# Mutating a minibinder against a Jannaschia phage protein

The starting design is a 74-residue minibinder that lays its second and third helices against a putative phiE125 gp8 family phage protein from Jannaschia.

Target: MVLRVLETEALADAALPVAQLATHMRLAEGYALVPGQEDRLRLRLRAAIATIERRLGLILIAREVVLTGPGGAARIAVPVGPNAVLVSVEQELGGVTSAITGGVLRLEDTLGPVLELPKAPPETAQLRVILQAGFANWDAVPAELAQAVLAWGEALDLGEDAPKAAERLIAPWRAARIGARV

Starting binder: YRFIEREVKEFEEIAKRLGSGSRDLKRALKNMRFYLDFLENSSGASEKVKELVIKNFEHERSMFIQAVEEILSQ

In silico complex, binder last:
């Protein structure tokens, strides 16, 4: 059984590396005071981050992730990393929502993170799992991934295709297969 | 802003003649276009904001010229 991502918390404006993209693009000091400039940079960063997160199965900047899937198993694959921390598990059965306690996330060598429940929920239940996942903040993002975000963000701003440099930077992370489940 | 628009068009032609030149060249030109678009559509903006945008445009013009000079020195 595999959970699927239903929803990922929206990134706050403050979490986005606007100044770092501005430096990458060599914008003048005071760039932020130009009307529309920060919104331009945020738009590009949101698109770049979302694209890289999708390609890697990772959450780059820590935030809540909601996953859903059917009951029937006590061990359930979790397609989300890094640093996943369980917040809650609920089941919906017959229109009634109830908490499942005692769940634990474990790392498995061949499957990545696994949610272990004390007992299998009914097969007809719909599970709702809330996790916190991602690197703590932009400064904690591995350098290769951070550079890929900035390169991709600028390429989007220039109307260019996926930059080869960004693809090279993320390739080893795709091969690691952590959180790469759908 | 006809003078600035003409200048950006000339720089666009220079960039075309230099081909797939440096990233610095493309970056500066894109930024100049962004500022020009603001100035052409800024009927409600204060004079102080327009002056700020023009200063940022001038910075990018310098960056464009520097990028051209670097290409031509190779």
């Amino acid at each position: 059984m595999v959970l699927r991502v239903l929803e990922t918390e929206a990134l706050a404006d403050a979490a986005l590396p606007v100044a770092q993209l501005a430096t990458h693009m060599r914008l003048a000091e005071g760039y932020a005071l130009v009307p529309g400039q920060e919104d331009r940079l945020r738009l590009r960063l949101r698109a770049a981050i979302a694209t890289i997160e999708r390609r890697l199965g990772l959450i780059l900047i820590a935030r809540e992730v909601v996953l859903t899937g059917p009951g029937g198993a006590a061990r359930i694959a979790v397609p989300v990393g890094p640093n996943a921390v369980l917040v809650s598990v609920e089941q919906e059965l017959g229109g009634v929502t109830s908490a499942i306690t005692g769940g634990v996330l474990r790392l498995e060598d061949t499957l990545g993170p696994v949610l272990e429940l004390p007992k299998a929920p009914p097969e007809t239940a719909q599970l709702r799992v809330i996790l916190q996942a991602g690197f703590a903040n932009w400064d904690a993002v591995p350098a290769e991934l951070a550079q890929a975000v900035l390169a991709w963000g600028e390429a989007l701003d220039l109307g260019e295709d996926a930059p080869k440099a960004a693809e090279r930077l993320i390739a080893p992370w795709r091969a690691a297969r952590i959180g790469a489940r759908v | 802003y006809r003078f600035i628009e003409r200048e950006v068009k000339e720089f666009e032609e220079i960039a075309k003649r230099l081909g797939s030149g440096s990233r610095d060249l493309k970056r500066a030109l894109k930024n100049m276009r962004f500022y020009l678009d603001f100035l052409e559509n800024s009927s409600g903006a204060s004079e102080k904001v327009k002056e700020l945008v023009i200063k940022n445009f001038e910075h990018e013009r310098s960056m464009f010229i520097q990028a051209v000079e670097e290409i031509l020195s190779q």

The binder's helix 2 begins with charged residues, pairing R23 and K26 with target E160 and R27 with target E154. Further along, its F34, Y35 and F38 meet the target between V34 and R40. Helix 3 follows the target's largely looped stretch from R26 to P35. All structures and binding outcomes here are computational estimates, and none has been measured. Each mutant is compared with its parent, the best design so far.

## R23Q

Binder R23, on helix 2, rests against target L158 and forms a salt bridge with E160. Following R23Q, the complex is predicted to be about equally stable, and the parent stays. Glutamine gives up both contacts but hydrogen-bonds to target E154, which may offset the loss.

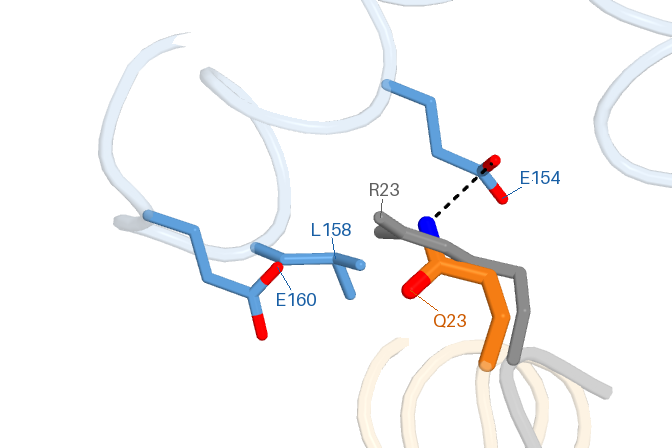
R23Q beside target E154, L158 and E160, with the old side chain in gray, the new one in orange and target residues in blue. Only one of the repeated predictions is pictured each time, with dashes for its possible hydrogen bonds; a bond that most other predictions lack is treated as absent in the text.

## R23Y

The same arginine, with its contacts to target L158 and E160, now becomes tyrosine. The change seems to do little to predicted binding, so R23 remains. The ring lies against target E154 and L158. Both substitutions suggest that this salt bridge is dispensable, perhaps because binder K26 also pairs with E160.

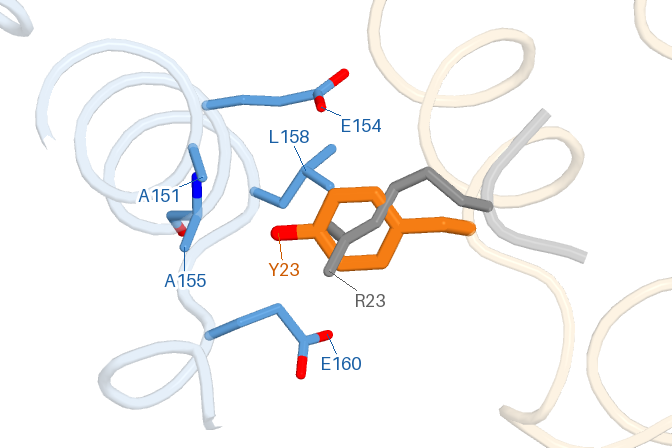
R23Y among target residues including E154, L158 and E160.

## F34N

Binder F34, on helix 2, leans on target Q37 and R40. With F34N, the binder is predicted to bind far less tightly, and the mutation is dropped. The mutant cannot be placed reliably on the target, so its contacts are unknown. A small polar amide probably cannot replace the broad surface that the ring offers those long side chains.

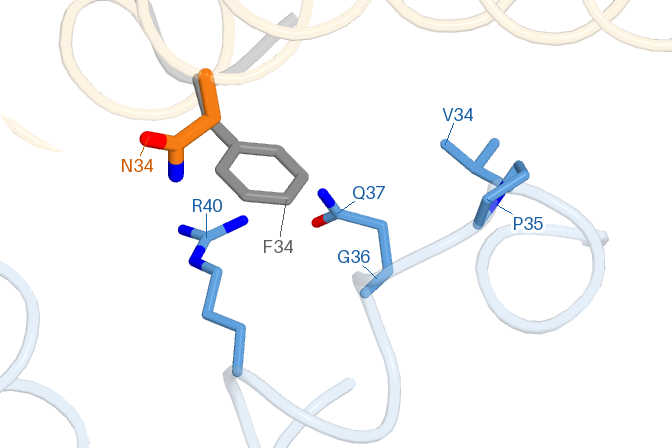
F34N with target V34 through Q37, and R40.

## V53M/M63D

On the binder's helix 3, V53 grazes target V34 and M63 grazes target R26. For the V53M/M63D mutant, the modelled interface binds far worse, and neither mutation is kept. No dependable binding geometry emerges. The longer methionine could crowd the target, or aspartate could weaken the helix, but the two effects cannot be separated.

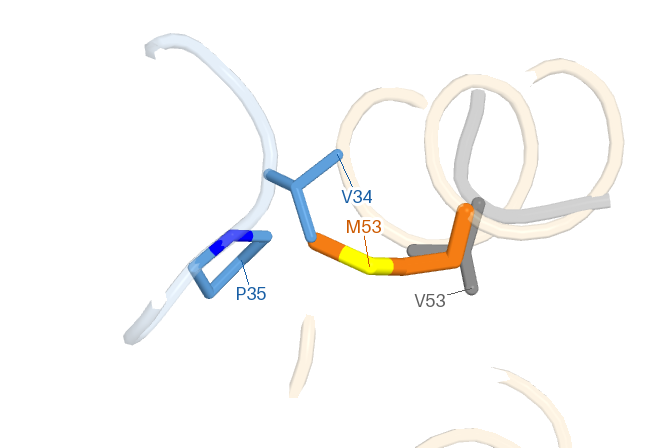
V53M laid onto the parent's pose, beside target V34 and P35.

## Y35F/N56Y

Binder Y35, on helix 2, contacts target V34 and hydrogen-bonds to Q37, while N56, on helix 3, just reaches target A28, Y31 and V34. There is reason to expect that Y35F/N56Y makes binding much weaker, so the parent stands. How this mutant would sit is uncertain. It removes a hydrogen-bonding hydroxyl and adds a large ring beside the target loop, and either could be responsible.

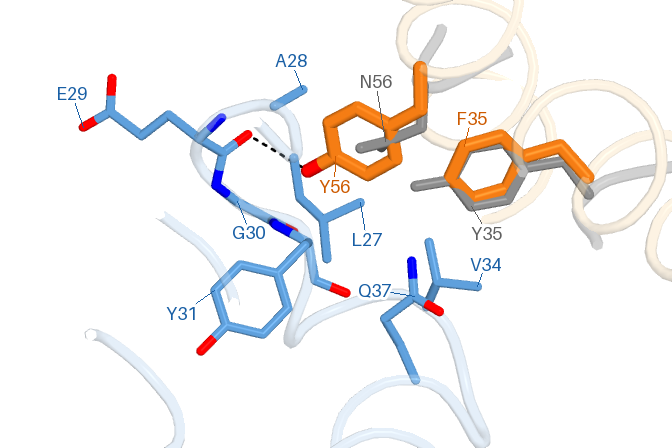
Y35F and N56Y with target L27 through Y31, V34 and Q37.

## G21D/N31Q

Binder G21 lies in a loop with no consistent target contact, and N31, on helix 2, hydrogen-bonds to target R40. Following G21D/N31Q, the complex is predicted to be more stable, and both mutations carry forward.

D21 still makes no lasting contact. Q31 keeps the bond to target R40, adds one to Q37 and touches L27, although binder K30 loses its packing against target D157. Glutamine's extra reach is a plausible explanation, but an effect of D21 on the binder's own loop cannot be excluded.

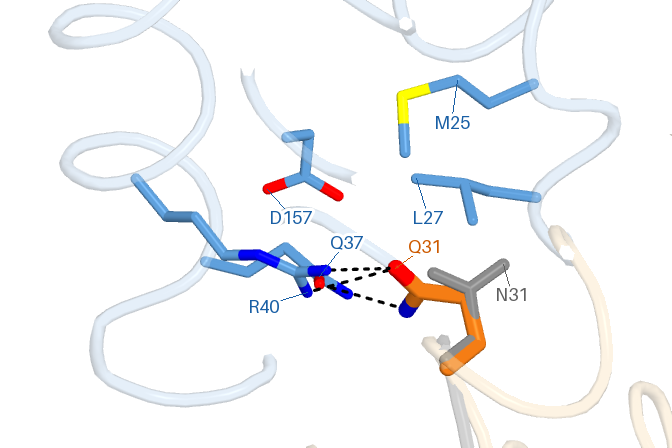
N31Q among target M25, L27, Q37, R40 and D157.

## N56E

In the new parent, binder N56 skims target A28 through Y31, as well as V34. The N56E change seems to hurt predicted binding and is set aside. Glutamate does settle against target G30 and V34, so added contact is not enough. Its negative charge may be poorly accommodated beside the loop's backbone carbonyls and target E29.

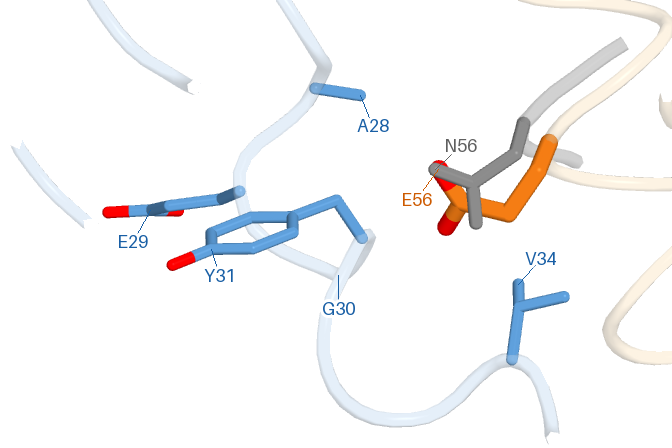
N56E beside target A28 through Y31, and V34.

## F34M

Binder F34 still lies across target Q37 and R40. With F34M, the binder is expected to hold the target less tightly, so phenylalanine stays. Methionine keeps R40 but loses Q37, and a new hydrogen bond from binder R27 to the target M25 backbone apparently does not compensate. A flexible chain probably covers this patch less well than a flat ring.

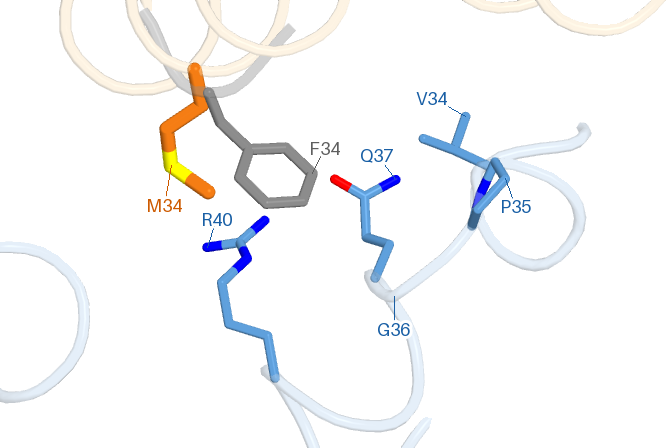
F34M near target V34 through Q37, and R40.

## N56H

Binder N56, only lightly touching the target around A28 to V34, now becomes histidine. For this mutant, the computed interface binds better, and it becomes the parent. H56 nestles against target A28, G30, Y31 and V34. A compact, mostly neutral ring seems to fill the space without the charge that glutamate brings.

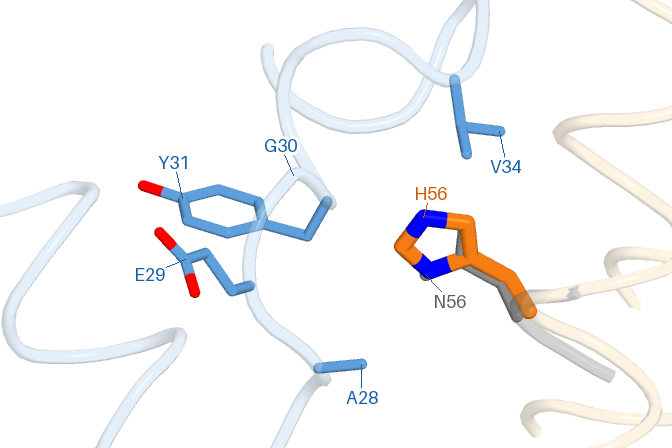
N56H with target A28, E29, G30, Y31 and V34.

## F34W

Tryptophan now replaces binder F34, the ring resting on target Q37 and R40. There is reason to expect that F34W makes binding stronger, and it is kept. The indole retains both contacts and extends to target V34 and G36. Together with the asparagine and methionine results, this suggests that the patch rewards broad aromatic surface.

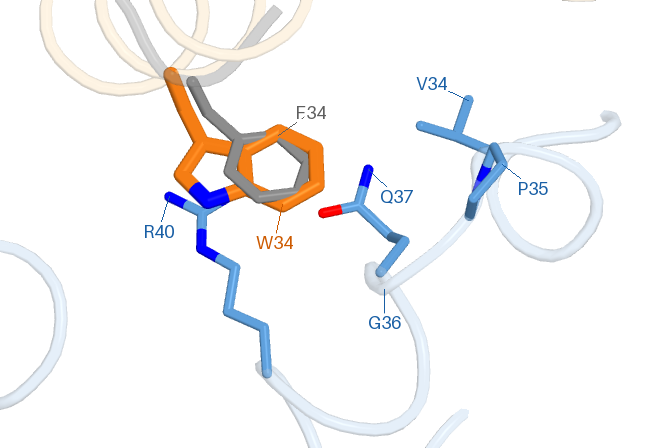
F34W beside target V34, P35, G36, Q37 and R40.

## V53L

In this parent, binder V53 sits directly against target V34. Following V53L, the modelled complex is far less stable, and valine is retained. Leucine, although larger, only brushes V34. Its branch lies one carbon further out and may fit poorly, though that one weakened contact hardly explains so large a drop.

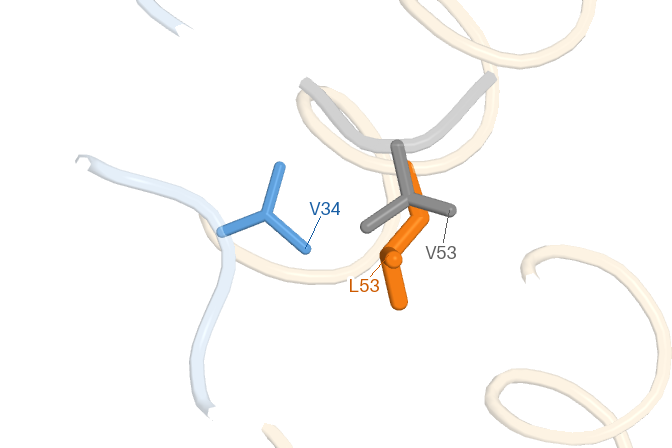
V53L next to target V34.

## Y35W

Binder Y35 holds its ring against target V34 and hydrogen-bonds to Q37. The Y35W change is predicted to hurt binding badly and is discarded. Tryptophan touches both residues but loses the hydrogen bond. Nearby, binder W34 loses target V34 and G36, and binder F38 loses target P35. The bulkier ring probably disturbs the whole aromatic cluster.

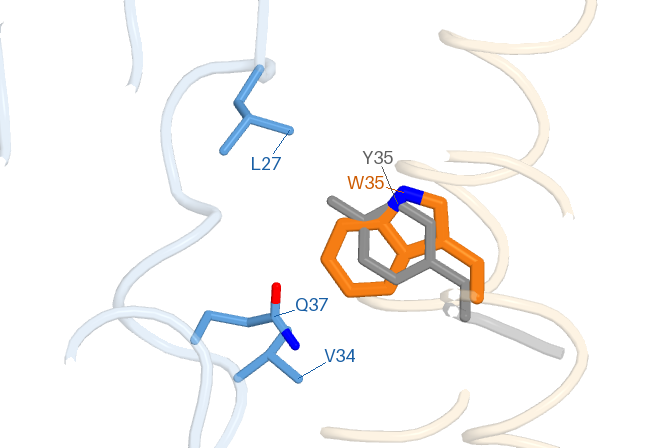
Y35W with target L27, V34 and Q37.

## E60H

Binder E60, on helix 3, makes only glancing contact with target R26 and L27. With E60H, the binder is predicted to bind more tightly, giving a new parent. H60 packs against target L27, while target V34 gains contact with binder F38 and loses it with H56. A mostly neutral ring is probably a better neighbour for leucine than a carboxylate is.

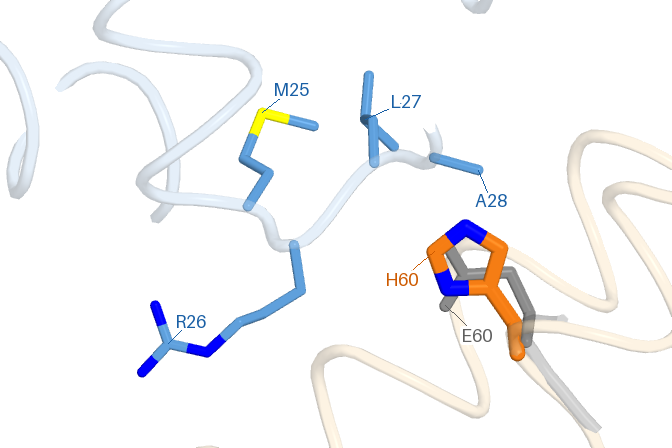
E60H alongside target M25 through A28.

## L52M

Binder L52, on helix 3, covers target L33 and V34. For the L52M mutant, predicted binding is about the same, and leucine stays. Methionine reaches the same pair, although binder H56 loses its contact with target Y31 and a hydrogen bond to the E29 backbone. Either hydrophobic side chain seems adequate here.

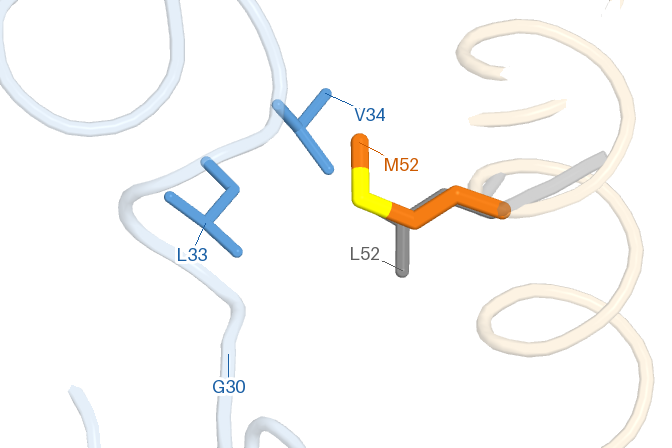
L52M near target G30, L33 and V34.

## K30R

In this parent, binder K30, on helix 2, lies along target D157 and L158 and hydrogen-bonds to the D157 backbone. K30R is expected to leave binding about as strong as before, so it is not adopted. Arginine keeps those contacts and adds a salt bridge to D157, which also gains a hydrogen bond from binder Q31. However, it comes close to target R40 and R44, and repulsion may cancel the gains.

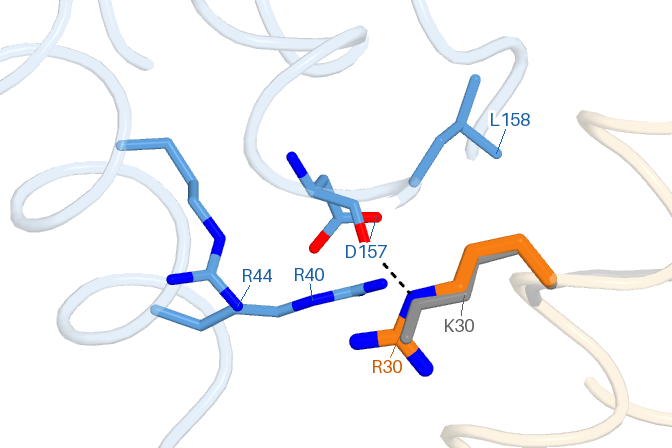
K30R among target R40, R44, D157 and L158.

## The final design and what the target wants

The best design carries G21D/N31Q/F34W/N56H/E60H. It is predicted to bind far better than the start, with a confidently modelled interface.

Final binder: YRFIEREVKEFEEIAKRLGSDSRDLKRALKQMRWYLDFLENSSGASEKVKELVIKHFEHHRSMFIQAVEEILSQ

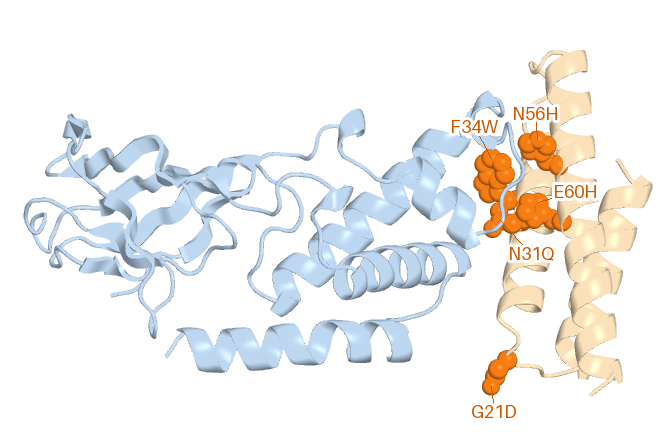
The whole final complex, with the target in pale blue, the binder in pale orange and side chains that differ from the start as orange spheres.

The predictions favor close packing around target V34 through R40. On the binder's helix 2, that means a broad aromatic at 34, a tyrosine at 35 that hydrogen-bonds to target Q37, and F38 against target V34 and P35. Glutamine at binder position 31 links target L27 and R40, though its benefit is seen only together with D21.

On helix 3, they favor valine at 53, a hydrophobic leucine or methionine at 52, and histidines at 56 and 60 against the target's L27 to Y31 stretch. The binder's basic R23, K26, R27 and K30 complement target E154, D157 and E160, but the substitutions tried at 23 and 30 make little difference.

The predictions argue against smaller, nonaromatic residues at binder position 34, tryptophan at 35, leucine at 53 and glutamate at 56, as well as the pairs V53M/M63D and Y35F/N56Y. Added bulk appears useful only where its shape and charge suit the target surface beside it.